Computed binding of a 65-residue minibinder to the SseB N-terminal domain-containing protein of Nocardioides exalbidus

The target is the SseB protein N-terminal domain-containing protein from Nocardioides exalbidus.

Target sequence: MRALDTMAELADRLRQHDIHPIVPAADDLSAPLTPAQLVEVKREASRLHFAHIRDPRTSALVVVNPDRHGTPSYVGPNTFAEIAVAFADERAIYLLHDIPTEYEDELRAWGARSFLGSQDGLVSAVAEMKPRDHRHR

Starting binder sequence: MSEEELKEIEKYFKENGLEKYVKKEEDNAKAFIAILKFYMENGIPYSYKKAFKALDYLIEEFKKQ

Backbone model:
Amino acid sequence: MRALDTMAELADRLRQHDIHPIVPAADDLSAPLTPAQLVEVKREASRLHFAHIRDPRTSALVVVNPDRHGTPSYVGPNTFAEIAVAFADERAIYLLHDIPTEYEDELRAWGARSFLGSQDGLVSAVAEMKPRDHRHR
Amino acid sequence: MSEEELKEIEKYFKENGLEKYVKKEEDNAKAFIAILKFYMENGIPYSYKKAFKALDYLIEEFKKQ
């Protein structure tokens, strides 16, 4: 199953529990943009992603980390940077699959929770969280 | 990516005066970022590939008008 399809299914299930998760995705950039425009997009998209993670209403960063490129439970550098931002702002870090070996020490120290492929377990954990800030409409 | 989702993005662009960013290639980076904002604000999971497909759709749709 492709990561985007898994993320869409998971987001749909979380919306059934009145929760709007932020789920980062790793993929390749592709044209229709020039190289200079792609640099601008990467910069601005990173700022948007970090601002969204840091939004006071964000309860958790949910990472869909399937096997990729022969690596089990893959977490790429861009996703790891997003996890670091979530940790810095004390947001919960949920990994749908196992904790990857590449970043294991950091992810365990930062309190990342693995759900071993269980969407039911992840959905339950997120649904039990309370909104972080009730002053926003 | 569903046709309904693309129609929602098209409506978003029209309601917010964002067509100008689609009609000139030099502004397409801004159009792409607006698509990302739409997905994020509506809690819709996305990838860059999905967002580029949406941009391609908008480019073609606004050429018809």

All structures and binding outcomes described here come from a structure prediction model; none was measured in the laboratory.

The first step combined E26Y + Y48S. In the starting design, Glu26 on helix 3 only grazed target Gln37, while Tyr48 on helix 4 lay against target Leu29 and made a hydrogen bond to Asp27 through its backbone. For this binder, the pair was predicted to hinder binding. The model gave no reliable placement for the variant, so its new contacts cannot be described. Serine offers far less surface than tyrosine beside Leu29, which may have contributed, but the two mutations were not separated. The starting design remained the parent.

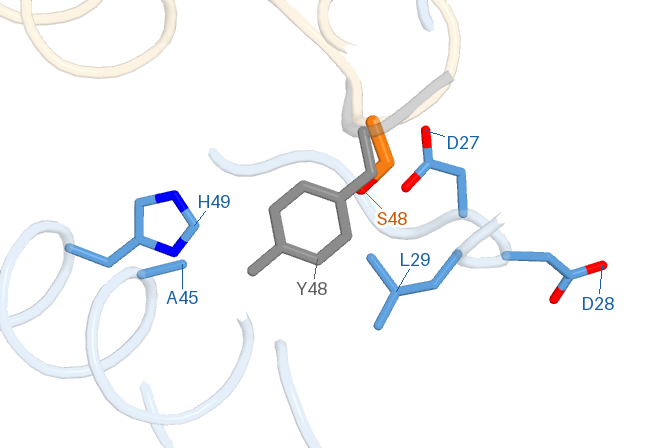
Close-up of Y48S laid onto the earlier design's pose, with the old side chain in gray, the new one in orange and target residues Asp27, Asp28, Leu29, Ala45 and His49 in blue. Dashes in these pictures mark polar contacts in a single prediction; a bond that most other predictions lack is treated as absent in the text.

The next step tested A29V + Y48K on the same parent. Ala29, on helix 3, rested against target Gln37; Tyr48 had the Leu29 and Asp27 contacts already described. What A29V + Y48K did, basically, was reduce predicted binding. Again the model did not settle on a dependable complex. Lysine replaces an aromatic ring with a charged chain next to greasy Leu29, a plausible cost, although valine at position 29 could equally be involved. The parent was unchanged.

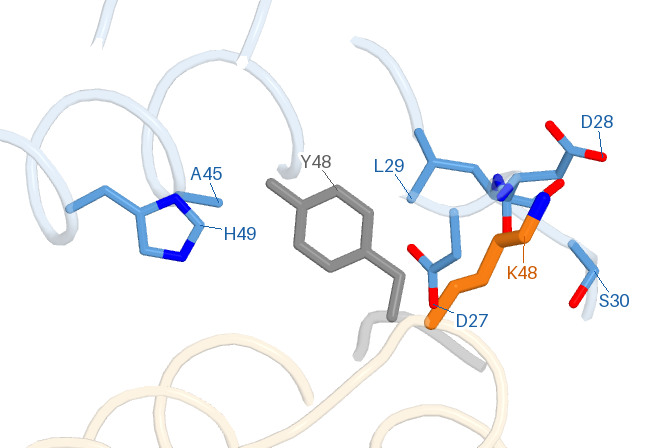
Close-up of Y48K laid onto the earlier design's pose, with target residues Asp27, Asp28, Leu29, Ser30, Ala45 and His49.

Y46L was then tried alone. Tyr46 sits in the loop between helices 3 and 4, where it made only slight contact with target Leu4, Ala25 and His49. Relative to the parent, Y46L seemed to disfavor complex formation with the target in the model. No trustworthy arrangement emerged for Leu46. Leucine has neither the ring nor the hydroxyl of tyrosine, and losing them near His49 is a possible reason. The starting design was kept.

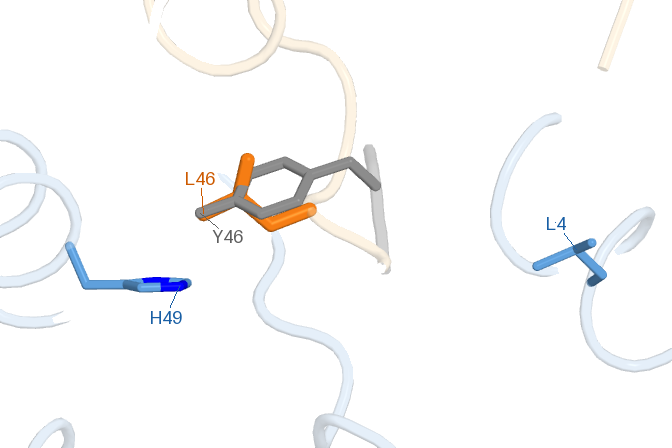
Close-up of Y46L, with target residues Leu4 and His49.

The neighboring loop residue was changed next, by S47Y. Ser47 came only marginally close to target Leu4 and Asp27. S47Y probably impaired binding, according to the prediction. The modelled complex was too uncertain to read contacts from. Tyrosine is much larger than serine, so crowding at this spot is one likely explanation. The parent stayed as it was.

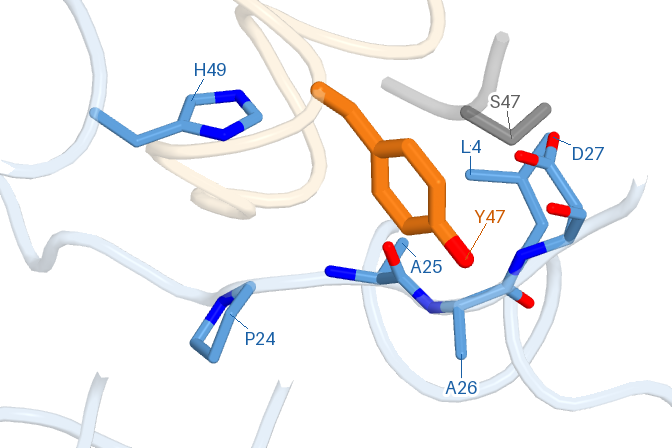
Close-up of S47Y laid onto the earlier design's pose, with target residues Leu4, Pro24, Ala25, Ala26, Asp27 and His49.

M40A + S47D followed. Met40, toward the end of helix 3, lay against target Leu48, His49 and His52, while Ser47 had its faint contacts with Leu4 and Asp27. M40A + S47D on the binder: predicted binding down vs. the parent. The interface could not be placed with confidence. Alanine is too short to replace much of methionine's greasy surface, and that may have mattered, but S47D also put a negative charge near target Asp27, and the step cannot tell the two apart. Neither mutation was carried forward.

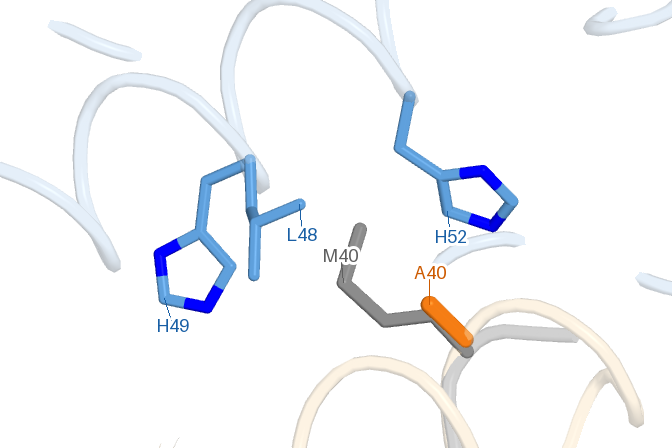
Close-up of M40A laid onto the earlier design's pose, with target residues Leu48, His49 and His52.

A29P + D56E was the next pair. Ala29 touched target Gln37, and Asp56 on helix 4 just reached target Pro32. For this binder, A29P + D56E was predicted to help binding. Pro29 now contacted Leu33, Gln37, Glu40 and Val41 of the target, and Glu56 settled against Pro32. Elsewhere, binder Lys49 gained Leu29, Phe52 gained Leu38 and Ile59 gained Pro32, while the backbone hydrogen bond from Gly43 to target Arg15 was lost. Both new side chains are larger than the old ones, which fits the wider contact, though the benefit cannot be assigned to either alone. This design became the parent, carrying both mutations.

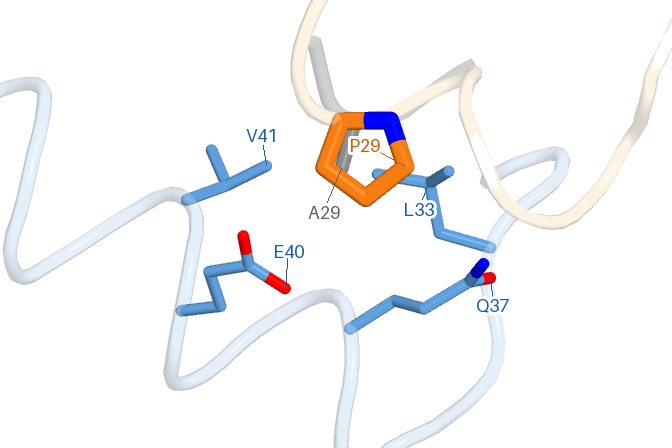
Close-up of A29P, with target residues Leu33, Gln37, Glu40 and Val41.

On that new parent, I33F + F52Y was tested. Ile33 on helix 3 sat against target Glu44 and Ala45; Phe52 on helix 4 filled a greasy patch made by target Leu29, Ala31, Pro32, Leu33 and Leu38. What I33F + F52Y did, basically, was reduce predicted binding, and by a large margin. The variant's contacts could not be resolved. Tyrosine adds a polar hydroxyl to that greasy patch, a possible penalty, but the larger ring at position 33 is also a candidate. The parent was retained.

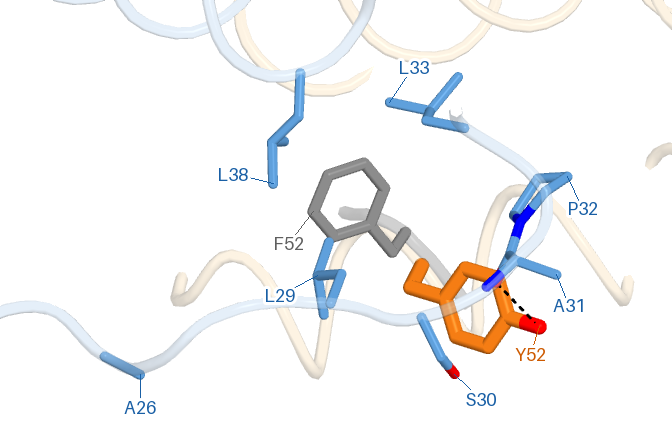
Close-up of F52Y, with target residues Ala26, Leu29, Ser30, Ala31, Pro32, Leu33 and Leu38.

E56F came next, as a single mutation. Glu56 rested against target Pro32. Relative to the parent, E56F seemed to strongly disfavor complex formation with the target, as computed. The model produced no dependable position for Phe56. An aromatic ring can often sit well against proline, so the known contacts do not explain the size of this loss. Glu56 was kept.

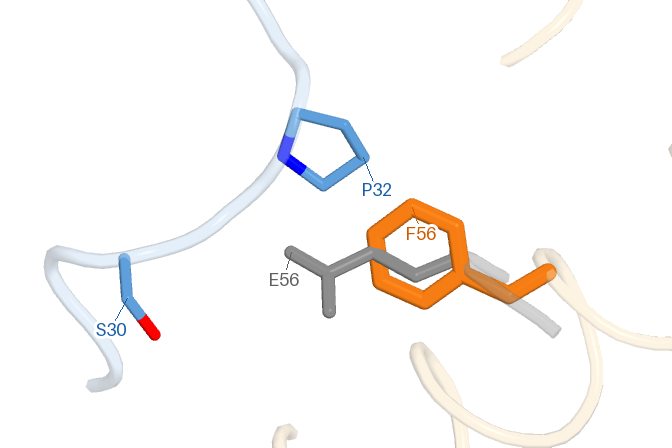
Close-up of E56F, with target residues Ser30 and Pro32.

In Y46F + F52I, Tyr46 was by now hydrogen-bonded to target His49 and resting against it, while Phe52 occupied the patch from Leu29 to Leu38. Y46F + F52I probably impaired binding severely, in the model's estimate. No settled interface was available for comparison. Phenylalanine lacks the hydroxyl of tyrosine and isoleucine lacks an aromatic ring, so either position could have contributed. The parent did not change.

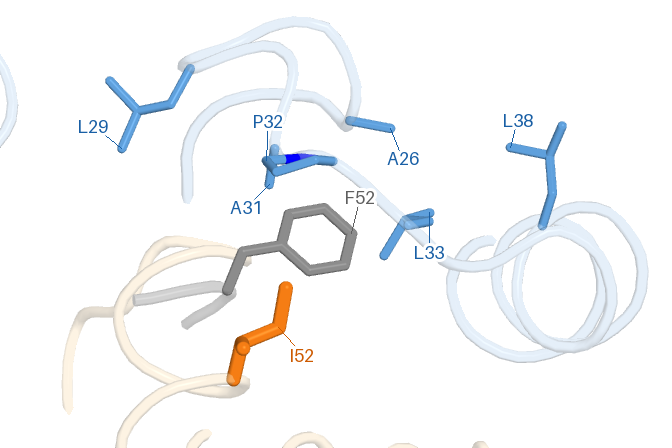
Close-up of F52I, with target residues Ala26, Leu29, Ala31, Pro32, Leu33 and Leu38.

E25P was made alone, on helix 3. Glu25 contacted target Gln37 through a backbone hydrogen bond, not through its side chain. E25P on the binder: predicted binding up vs. the parent. Pro25 kept the same backbone hydrogen bond; Tyr48 gained contact with target Lys42, and Phe52 lost Leu29. These small exchanges do not clearly account for the gain, though proline's rigidity may have helped hold this segment in place. E25P joined A29P and D56E in the parent.

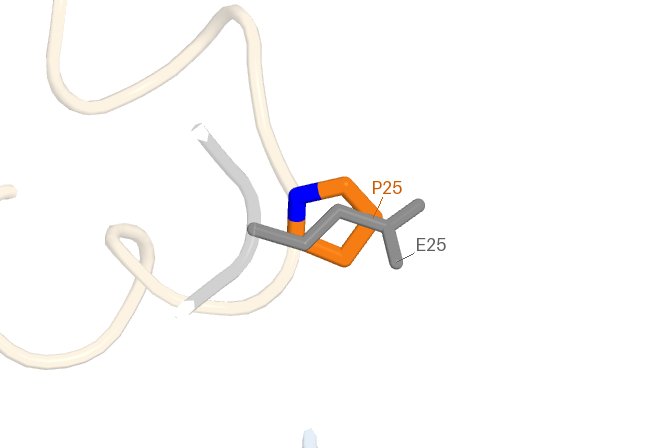
Close-up of E25P, with no target residue close enough to be drawn.

The following step paired F32L + I59V. Phe32 on helix 3 lay against target Val41, and Ile59 on helix 4 against target Pro32. For this binder, F32L + I59V was predicted to hinder binding greatly. The binder shifted on the target: Leu32 met Leu33 instead of Val41, and Val59 had no lasting contact. Met40 touched His49, Gly43 regained its backbone hydrogen bond to Arg15, and Tyr48 touched Leu29, but Pro25 lost its bond to Gln37 and Pro29 lost Leu33 and Glu40. Both replacements are smaller, so lost greasy surface is a reasonable inference for the pair. The parent stood.

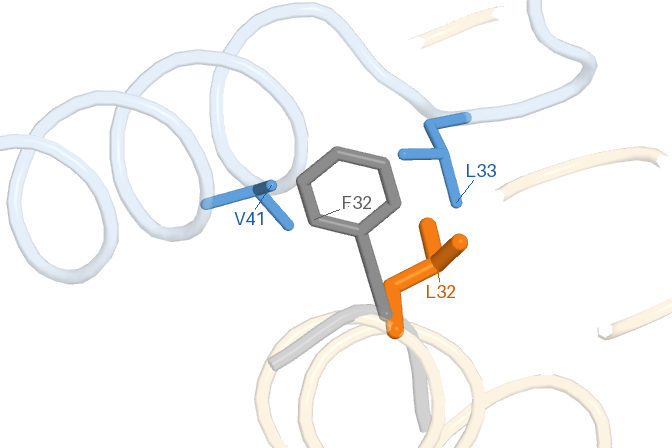
Close-up of F32L, with target residues Leu33 and Val41.

Y46H + Y48F was examined next. Tyr46 held its hydrogen bond to target His49, and Tyr48 lay against target Lys42, Ala45 and His49. What Y46H + Y48F did, basically, was sharply reduce predicted binding. The model could not fix the complex well enough to show new contacts. Phe48 keeps the ring but drops the hydroxyl, and His46 is smaller than tyrosine; the data do not say which change mattered. Both tyrosines were retained.

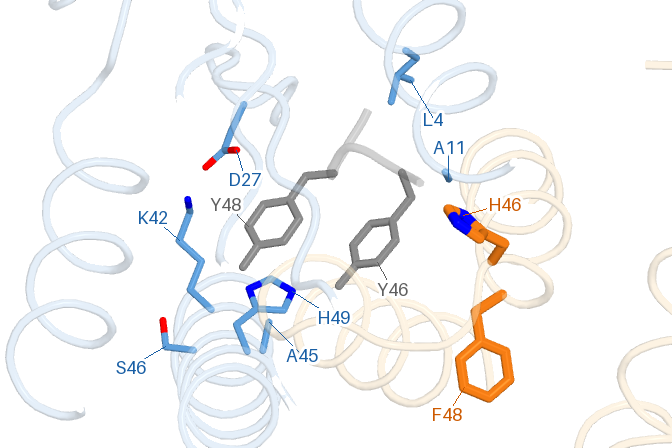
Close-up of Y48F and Y46H laid onto the earlier design's pose, with target residues Leu4, Ala11, Asp27, Lys42, Ala45, Ser46 and His49.

Y46F returned in a different pair, Y46F + L55I. Tyr46 was bonded to target His49, and Leu55 on helix 4 sat against target Pro32. Relative to the parent, Y46F + L55I seemed to disfavor complex formation with the target by a wide computed margin. Phe46 made only light contact with Val23 and His49, and Ile55 scarcely reached Pro32. Ile33 gained Leu48, but Tyr48 lost Ala45 and Phe52 lost Leu38. Phenylalanine has no hydroxyl with which to keep the bond to His49, a likely part of the loss. The parent was unchanged.

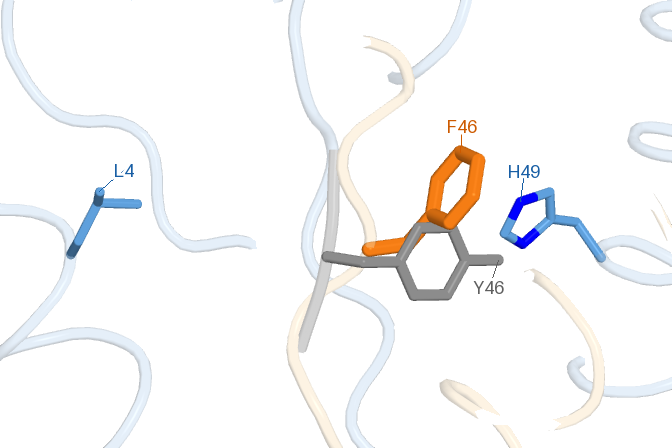
Close-up of Y46F, with target residues Leu4 and His49.

I33M + G43K was then introduced. Ile33 touched target Glu44 and Ala45, and Gly43, in the loop after helix 3, only skimmed target Ala11. I33M + G43K probably improved binding, by prediction. Met33 kept both contacts and added Leu48. Lys43 formed a salt bridge with target Asp18 and a side-chain hydrogen bond to the backbone of Arg15. Pro29 lost Leu33 and Tyr48 lost Lys42. The opposite charges of Lys43 and Asp18 suit each other, but the gain belongs to the pair as tested. Both mutations entered the parent.

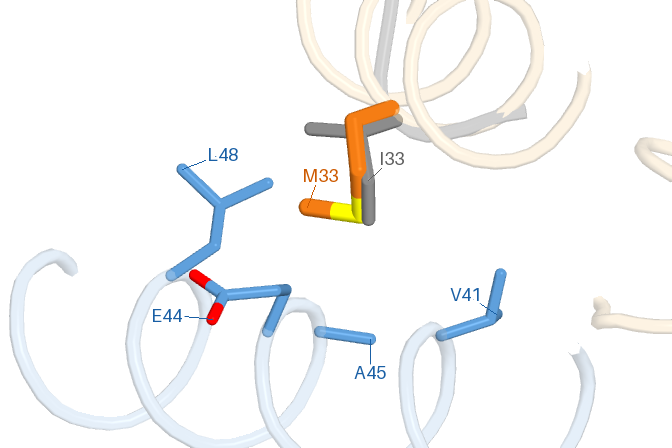
Close-up of I33M, with target residues Val41, Glu44, Ala45 and Leu48.

S47I was tested alone on this parent. Ser47 had just a slight contact with target Leu4. S47I on the binder: predicted binding far down vs. the parent. No firm placement was obtained. Isoleucine is bulkier than serine and cannot form side-chain hydrogen bonds, so a poor fit in this loop is plausible. Ser47 stayed.

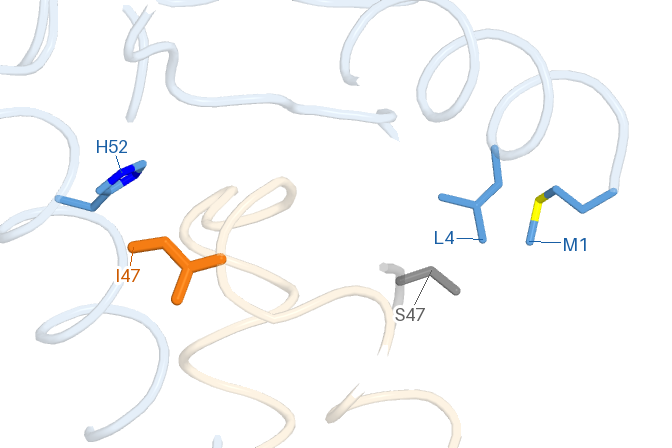
Close-up of S47I laid onto the earlier design's pose, with target residues Met1, Leu4 and His52.

F32Y + L36E altered two helix 3 residues. Phe32 lay against target Val41, and Leu36 against target Ala45 and Leu48. For this binder, F32Y + L36E was predicted to hinder binding by a large amount. The modelled interface was not reliable enough to interpret in detail. Glutamate places a charge where leucine had met greasy residues, a probable cost, though F32Y was not tested separately. The parent was kept.

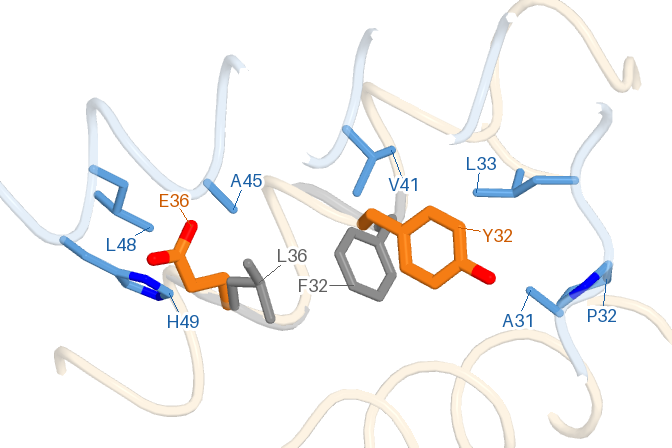
Close-up of L36E and F32Y laid onto the earlier design's pose, with target residues Ala31, Pro32, Leu33, Val41, Ala45, Leu48 and His49.

P25L + M40A was the next pair. Pro25 made its backbone hydrogen bond to target Gln37, and Met40 lay against target Leu48 and His52. What P25L + M40A did, basically, was cut predicted binding heavily. The contacts of Leu25 and Ala40 remained unresolved. Alanine's small side chain again removes greasy surface near Leu48, but the loss of proline at position 25 may also have counted. Neither mutation was adopted.

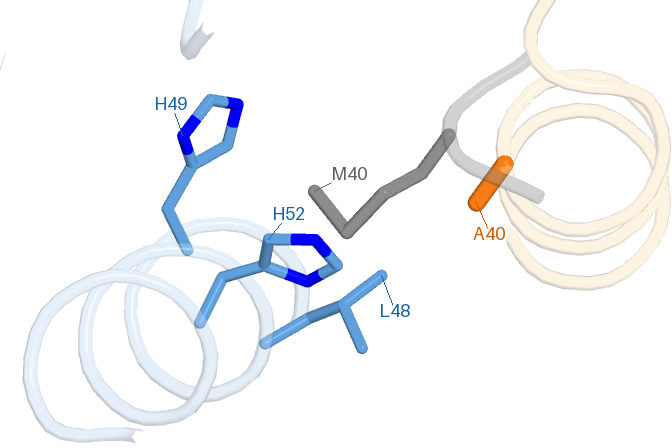
Close-up of M40A, with target residues Leu48, His49 and His52.

The overall best was therefore the design carrying E25P + A29P + I33M + G43K + D56E, with predicted binding far better than that of the starting design and a confidently modelled interface.

Best binder sequence: MSEEELKEIEKYFKENGLEKYVKKPEDNPKAFMAILKFYMENKIPYSYKKAFKALEYLIEEFKKQ

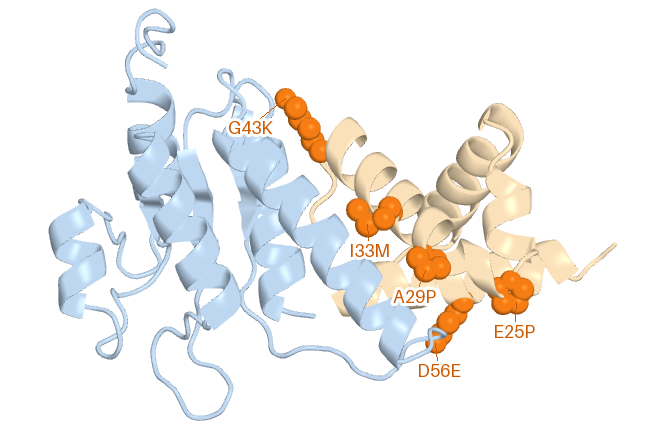
The whole final complex, with the target in pale blue, the binder in pale orange and the side chains that differ from the start as orange spheres.

For this target, the predictions favor a binder whose helix 3 presents a greasy face to Val41, Ala45 and Leu48. Phe32, Met33, Leu36 and Met40 supply it in the best design, and every replacement of Phe32, Leu36 or Met40 was predicted to be worse, though always alongside a second mutation. Proline is favored at position 25, where it gained on its own, and at position 29, where its gain came together with D56E.

On helix 4, the predictions favor phenylalanine at position 52, against Ala31, Pro32, Leu33 and Leu38, with Leu55 and Ile59 adding greasy contact near Pro32. Glu56 is preferred to phenylalanine there, for reasons the contacts leave open. Tyrosine is favored at position 48, although its replacements were only tested in pairs.

In the connecting loop, the predictions favor Tyr46, which can hydrogen-bond to His49, and a small serine at position 47, where tyrosine and isoleucine each lost ground alone. A positive charge at position 43 can pair with Asp18, but its benefit was not separated from that of Met33. The changes to avoid, as far as these predictions reach, are bulk at position 47, loss of the tyrosine at 46, and shortened or charged side chains on the greasy face of helix 3.